# Minibinder substitutions against a TNase-like domain

The target is a TNase-like domain-containing protein from Microbacteriaceae.

Target sequence: MVAVVDGDTIDVATDDGTARVRLIGIDTPEIGRGGEASECYADEARAFLDELLYGQEVELAGDPSQADVDKYGRLLRYVYIDGQSAAELAITAGAGYEYTFDVGYIHRESHQAAERDAIESAVGLWGACG

Starting binder, 90 residues: QEEEEEELTEEERRKKRALQRKLFALMFGLYIALQAEANGRPPSESPPKRYLKMARKALEKMSISELEERLQEAIEERRRRREERREEEQ

All structures and outcomes here come from computational predictions of the binding interface, not from measurements.

## Round 1: F24D

F24D, in the binder's helix 2, ranks far worse than the starting design, which remains the template. F24 rests against F48 and E51 on a target helix, whereas the aspartate variant cannot be placed reliably on the target. A carboxylate is probably a poor neighbor for both an aromatic ring and another acid.

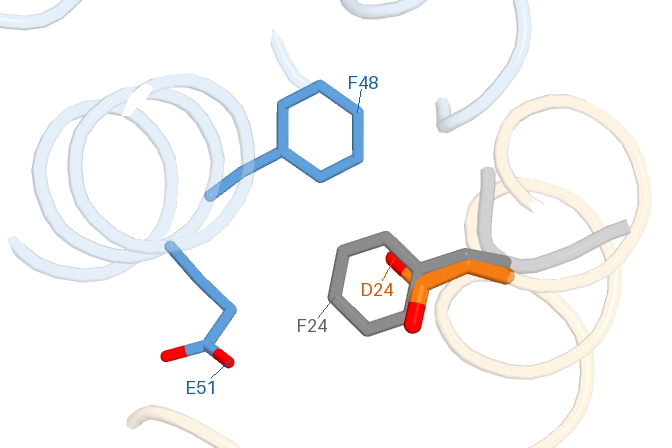
F24D beside target F48 and E51, with the variant overlaid on the earlier pose, the old side chain gray, the new one orange and target residues blue. Each close-up shows one of several predicted models, with close polar atoms joined by dashes; only those that persist from model to model count as bonds in the text.

## Round 2: I32Y

With I32Y, predicted affinity is higher, and the variant becomes the template. Isoleucine at this helix 2 position reaches only the target's loop residue Y41. Tyrosine keeps that contact, extends to target E44 and A128, and hydrogen-bonds to E44. Its longer reach plausibly accounts for the gain.

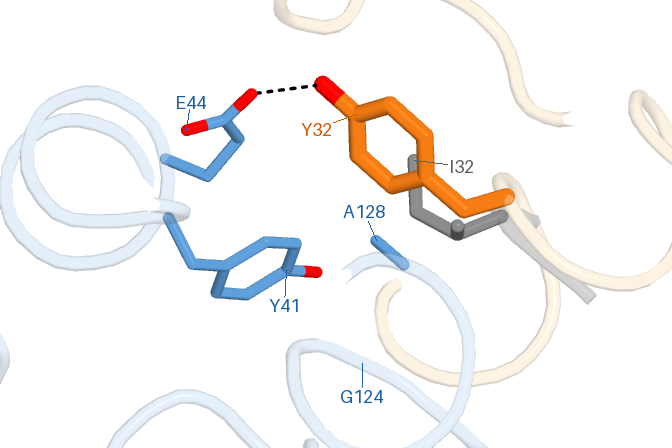
I32Y with target Y41, E44, G124 and A128.

## Round 3: R82E

R82E ranks about level with the template and is not kept. On helix 4, R82 forms a salt bridge with target D117 and lies against E120 and S121. Glutamate still touches E120 but brings negative charge near both acids. The contacts do not explain why this costs so little.

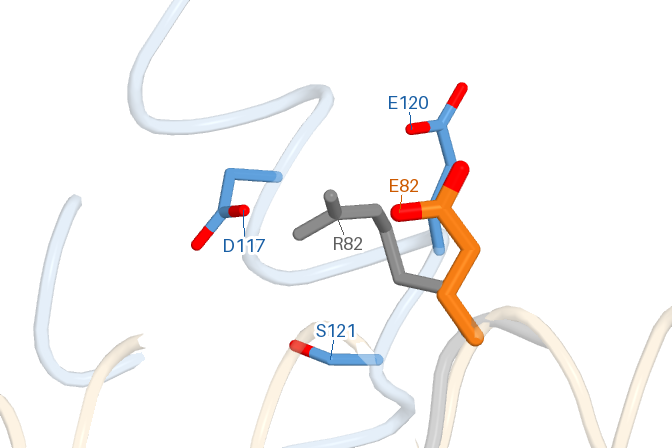
R82E with target D117, E120 and S121.

## Round 4: F24L

F24L is computed to be favorable and is carried forward. Leucine keeps the nonpolar contact with target F48 and gives up the one with E51. Binder A25 now meets target T92 and A93, and binder P48 meets target E44. A smaller side chain that is still hydrophobic may let helix 2 settle closer.

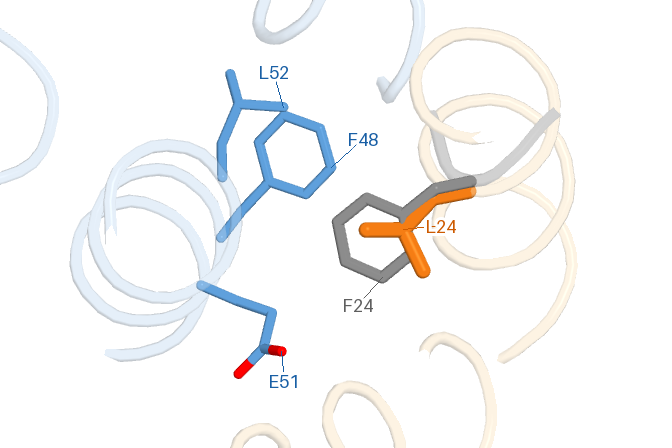
F24L with target F48, E51 and L52.

## Round 5: K49R

Predicted affinity is essentially unchanged by K49R, so the template stays. Lysine on helix 3 only grazes target A47. Arginine lies against A47 and forms a salt bridge with D50, but also approaches the target's positive R46. Attraction and repulsion may cancel.

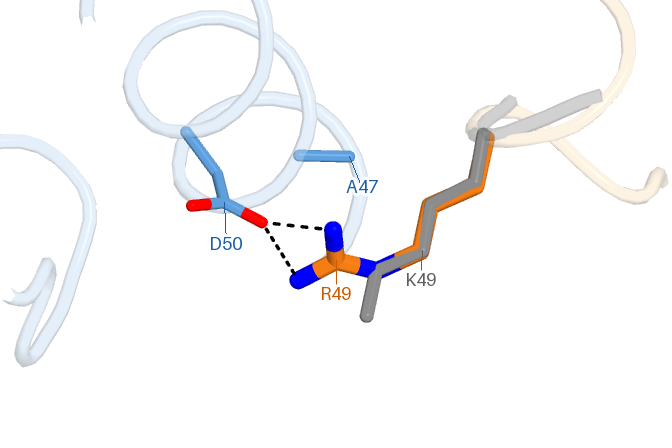
K49R with target A47 and D50.

## Round 6: P42A

P42A leaves the ranking about where it was and is not adopted. The loop proline touches target A128, while alanine makes no lasting contact. Binder F28, A33 and A36 pick up target Y41, V123 and A128 respectively, perhaps offsetting this loss and those of binder L30 with target V123 and binder Y32 with target E44.

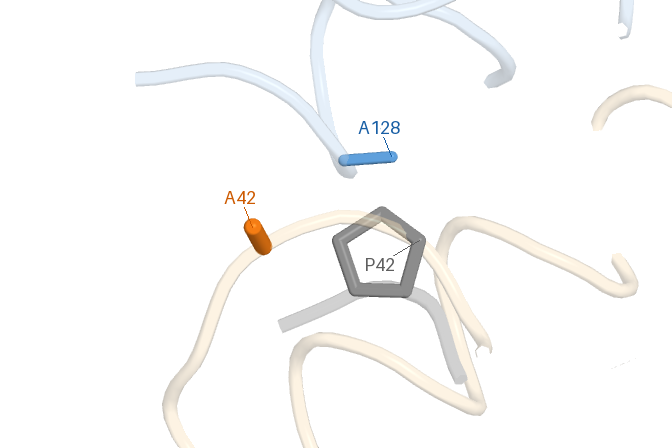
P42A near target A128, with the old binder overlaid on the new pose.

## Round 7: L24M

The L24M variant is expected to bind about as well as the template, which is retained. Leucine sits against target F48, whereas methionine only brushes F48 and E51. Binder A33 and A36 gain contacts as L30 and Y32 lose some. Position 24 appears to accept more than one aliphatic shape.

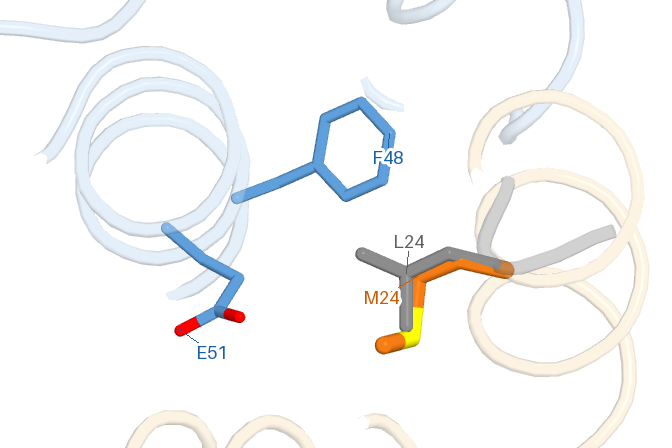
L24M with target F48 and E51.

## Round 8: L30D+P42A

L30D+P42A ranks lower and is dropped. On helix 2, L30 covers the target's loop residue V123, which aspartate scarcely reaches. A42 again lets go of target A128, and binder R81 loses its hydrogen bond to the backbone of target S121. Since P42A alone is neutral on this template, L30D is the likely cause, perhaps because it puts a charge beside a nonpolar side chain.

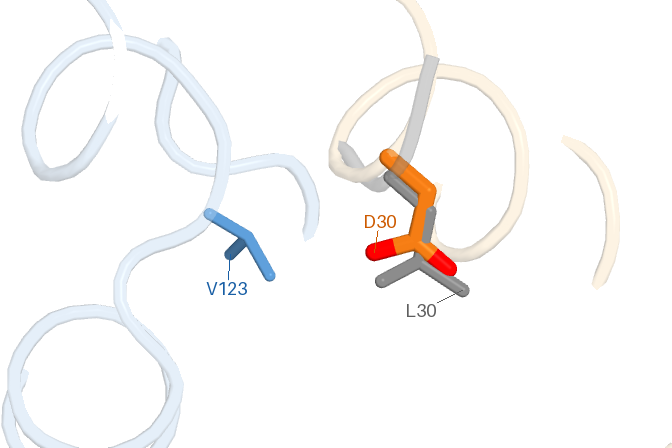
L30D with target V123.

## Round 9: K53Y

K53Y makes no appreciable difference to predicted affinity and is left out. Both lysine and tyrosine at this helix 3 position merely skim target E51, though binder A25 loses touch with target T92. The position seems too peripheral for an aromatic ring to add anything.

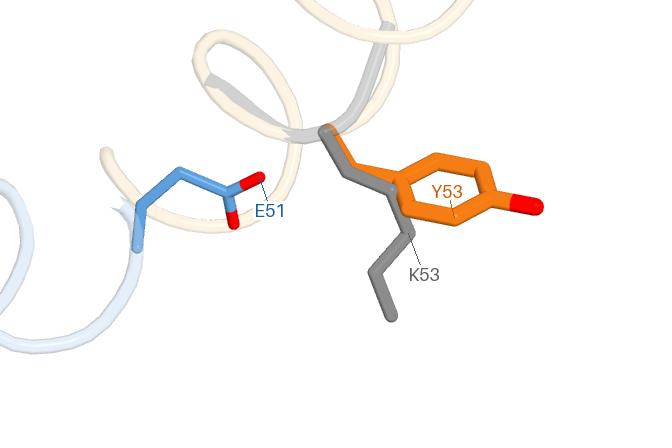
K53Y with target E51.

## Round 10: K22E+R78W

K22E+R78W is expected to be a much weaker binder and is discarded. Position 22 on helix 2 has only glancing contact with target Q84, L89 and T92, before and after. On helix 4, tryptophan stays against target T92 and V123 but lacks arginine's salt bridge with D117 and hydrogen bond to the T92 backbone. Losing these polar links is a plausible cause, although neither substitution is tested alone.

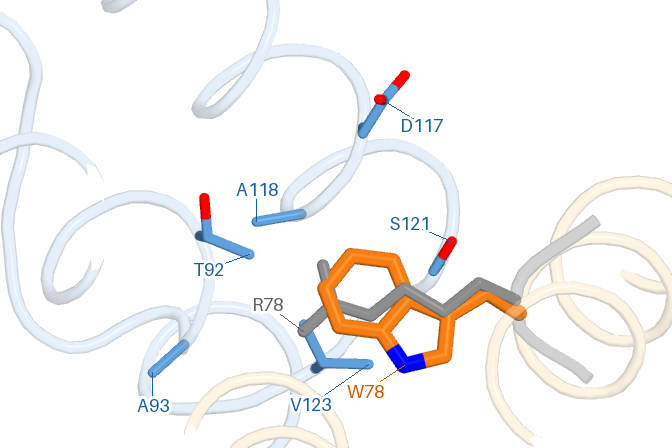
R78W with target T92, A93, D117, A118, S121 and V123.

## Round 11: F28H+A33V

Predicted affinity is far lower with F28H+A33V, and the template stands. Both sites are on helix 2. F28 lies against target E44 and F48; histidine keeps F48, trades E44 for A93 and hydrogen-bonds to Y41. V33 makes firmer contact with target V123 than alanine does, while binder P48 comes away from target E44 and A47. A polar ring may suit the F48 surface poorly, or valine may crowd the V123 loop; the pair cannot separate these explanations.

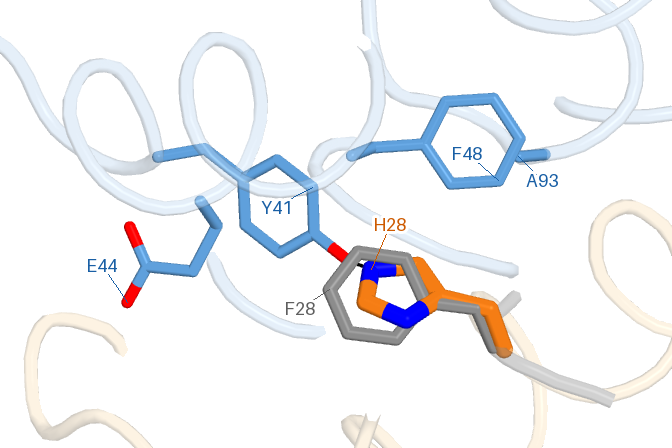
F28H with target Y41, E44, F48 and A93.

## Round 12: A18Q+P42I

A18Q+P42I ranks higher, and both substitutions enter the template. On helix 2, Q18 preserves alanine's main-chain hydrogen bond to target Q84, rests against that residue and adds a hydrogen bond to the backbone of D82 in the same loop. I42 keeps proline's contact with target A128 and also reaches Y41. Binder R14 gains a hydrogen bond to the D82 backbone too, although binder A25 and L30 shed some contacts. The benefit could come from the polar links, the added nonpolar cover, or both.

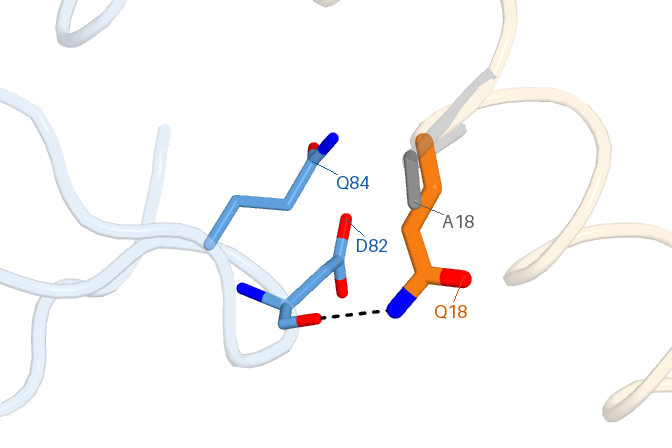
A18Q with target D82 and Q84.

## Round 13: F28L+P48Y

F28L+P48Y is computed to be strongly unfavorable and is not retained. F28 spans target Y41, E44 and F48, but leucine reaches only F48. On helix 3, tyrosine touches target E44 and A47 just as proline does. Binder L24 also loses target F48. The smaller side chain at 28 may leave this surface underfilled, though replacing the proline could equally disturb helix 3.

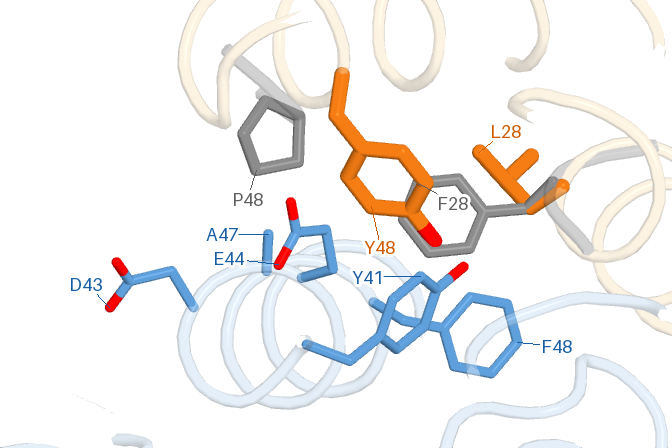
F28L+P48Y with target Y41, D43, E44, A47 and F48.

## Round 14: A25M

A25M ranks far below the template and is set aside. Alanine on helix 2 fits between target F48 and A93, whereas methionine contacts F48 and L52. Despite some new contacts elsewhere, binder R21 loses its hydrogen bond to target Q56, and binder L24 and F28 lose target F48 and E44 respectively. The space probably suits only a small residue, with extra bulk displacing the helix.

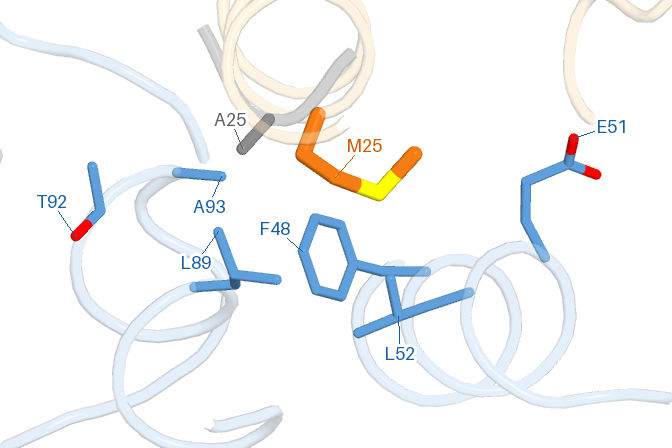
A25M with target F48, E51, L52, L89, T92 and A93.

## Round 15: L34Q+K49R

With L34Q+K49R the ranking hardly moves, and neither is kept. Position 34 on helix 2 has no persistent target contact as leucine or glutamine. R49 replaces lysine's faint contacts with a salt bridge to target D50, again close to the target's R46. As in round 5, that bridge brings no evident benefit.

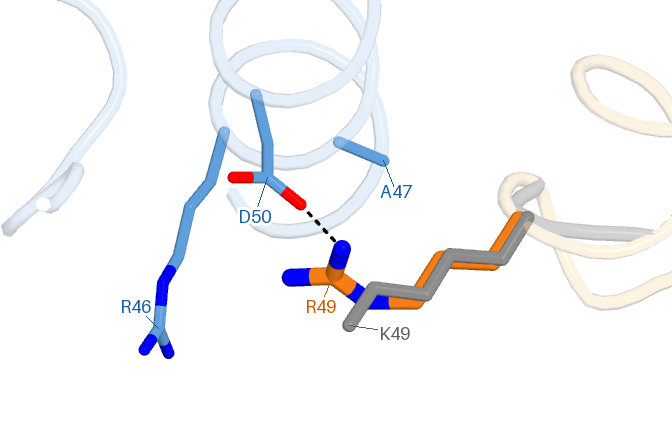
K49R with target R46, A47 and D50.

## Round 16: Y32M

Y32M has about the same predicted affinity as the template, so tyrosine stays. In this template Y32 touches only target Y41, while methionine touches Y41 and E44. Taken with round 2, this suggests that a long, largely nonpolar side chain matters more here than the ring or its hydroxyl.

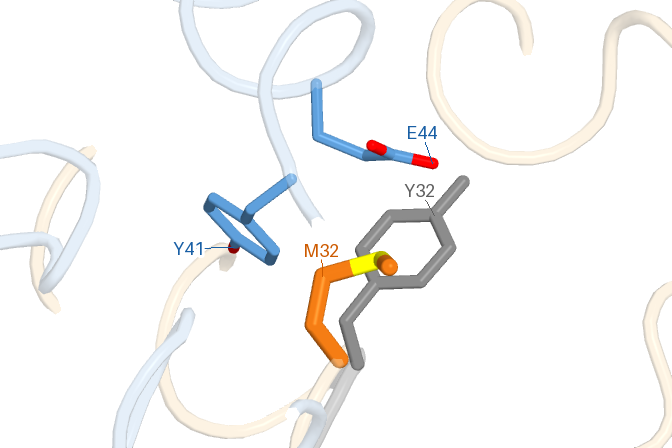
Y32M with target Y41 and E44.

## Round 17: R21M+A33R

R21M+A33R ranks much worse and is not carried forward. On helix 2, R21 runs along target L52, I81 and L89, hydrogen-bonds to Q56 and Q84, and forms a salt bridge with D82. A33 sits against target V123 and G127. The variant yields no dependable bound structure, so its contacts are unknown. Methionine cannot supply arginine's polar links, and arginine may be too large at 33; either could be responsible.

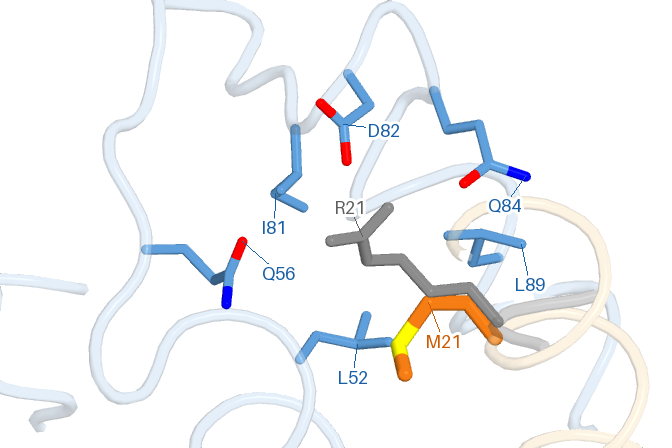
R21M with target L52, Q56, I81, D82, Q84 and L89, with the variant overlaid on the earlier pose.

## Final design

The best design is the round 12 template, A18Q+F24L+I32Y+P42I. It ranks far higher than the start, and its interface is predicted with confidence.

Final sequence: QEEEEEELTEEERRKKRQLQRKLLALMFGLYYALQAEANGRIPSESPPKRYLKMARKALEKMSISELEERLQEAIEERRRRREERREEEQ

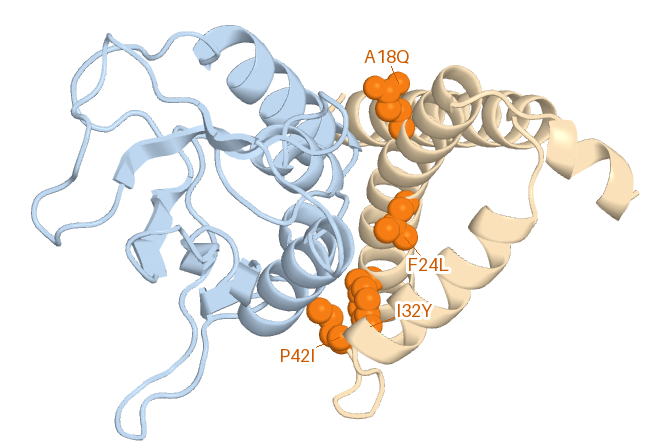
The final complex, with the target pale blue, the binder pale orange and side chains that differ from the start as orange spheres.

## What the predictions favor

The modelled interface centers on binder helix 2 lying across target F48. The predictions favor an aliphatic residue at binder position 24, a small alanine at 25 and a long, largely nonpolar side chain such as tyrosine or methionine at 32. Phenylalanine at 28 and alanine at 33 are the safer choices, though both are replaced only in paired substitutions.

Polar contacts flank this core. Binder R21 and Q18 engage the target's D82 and Q84 loop, and binder R78 links to target D117 and the T92 backbone, while I42 covers target Y41 and A128. The evidence for each of these residues also comes from pairs, with Q18 and I42 favored together.

The predictions argue against an acid at binder position 24, and probably at 30, against bulk at 25, and against the variants that remove R21, F28 or R78. The substitutions tried at binder positions 34, 49, 53 and 82 make little difference, even where a salt bridge is gained or lost.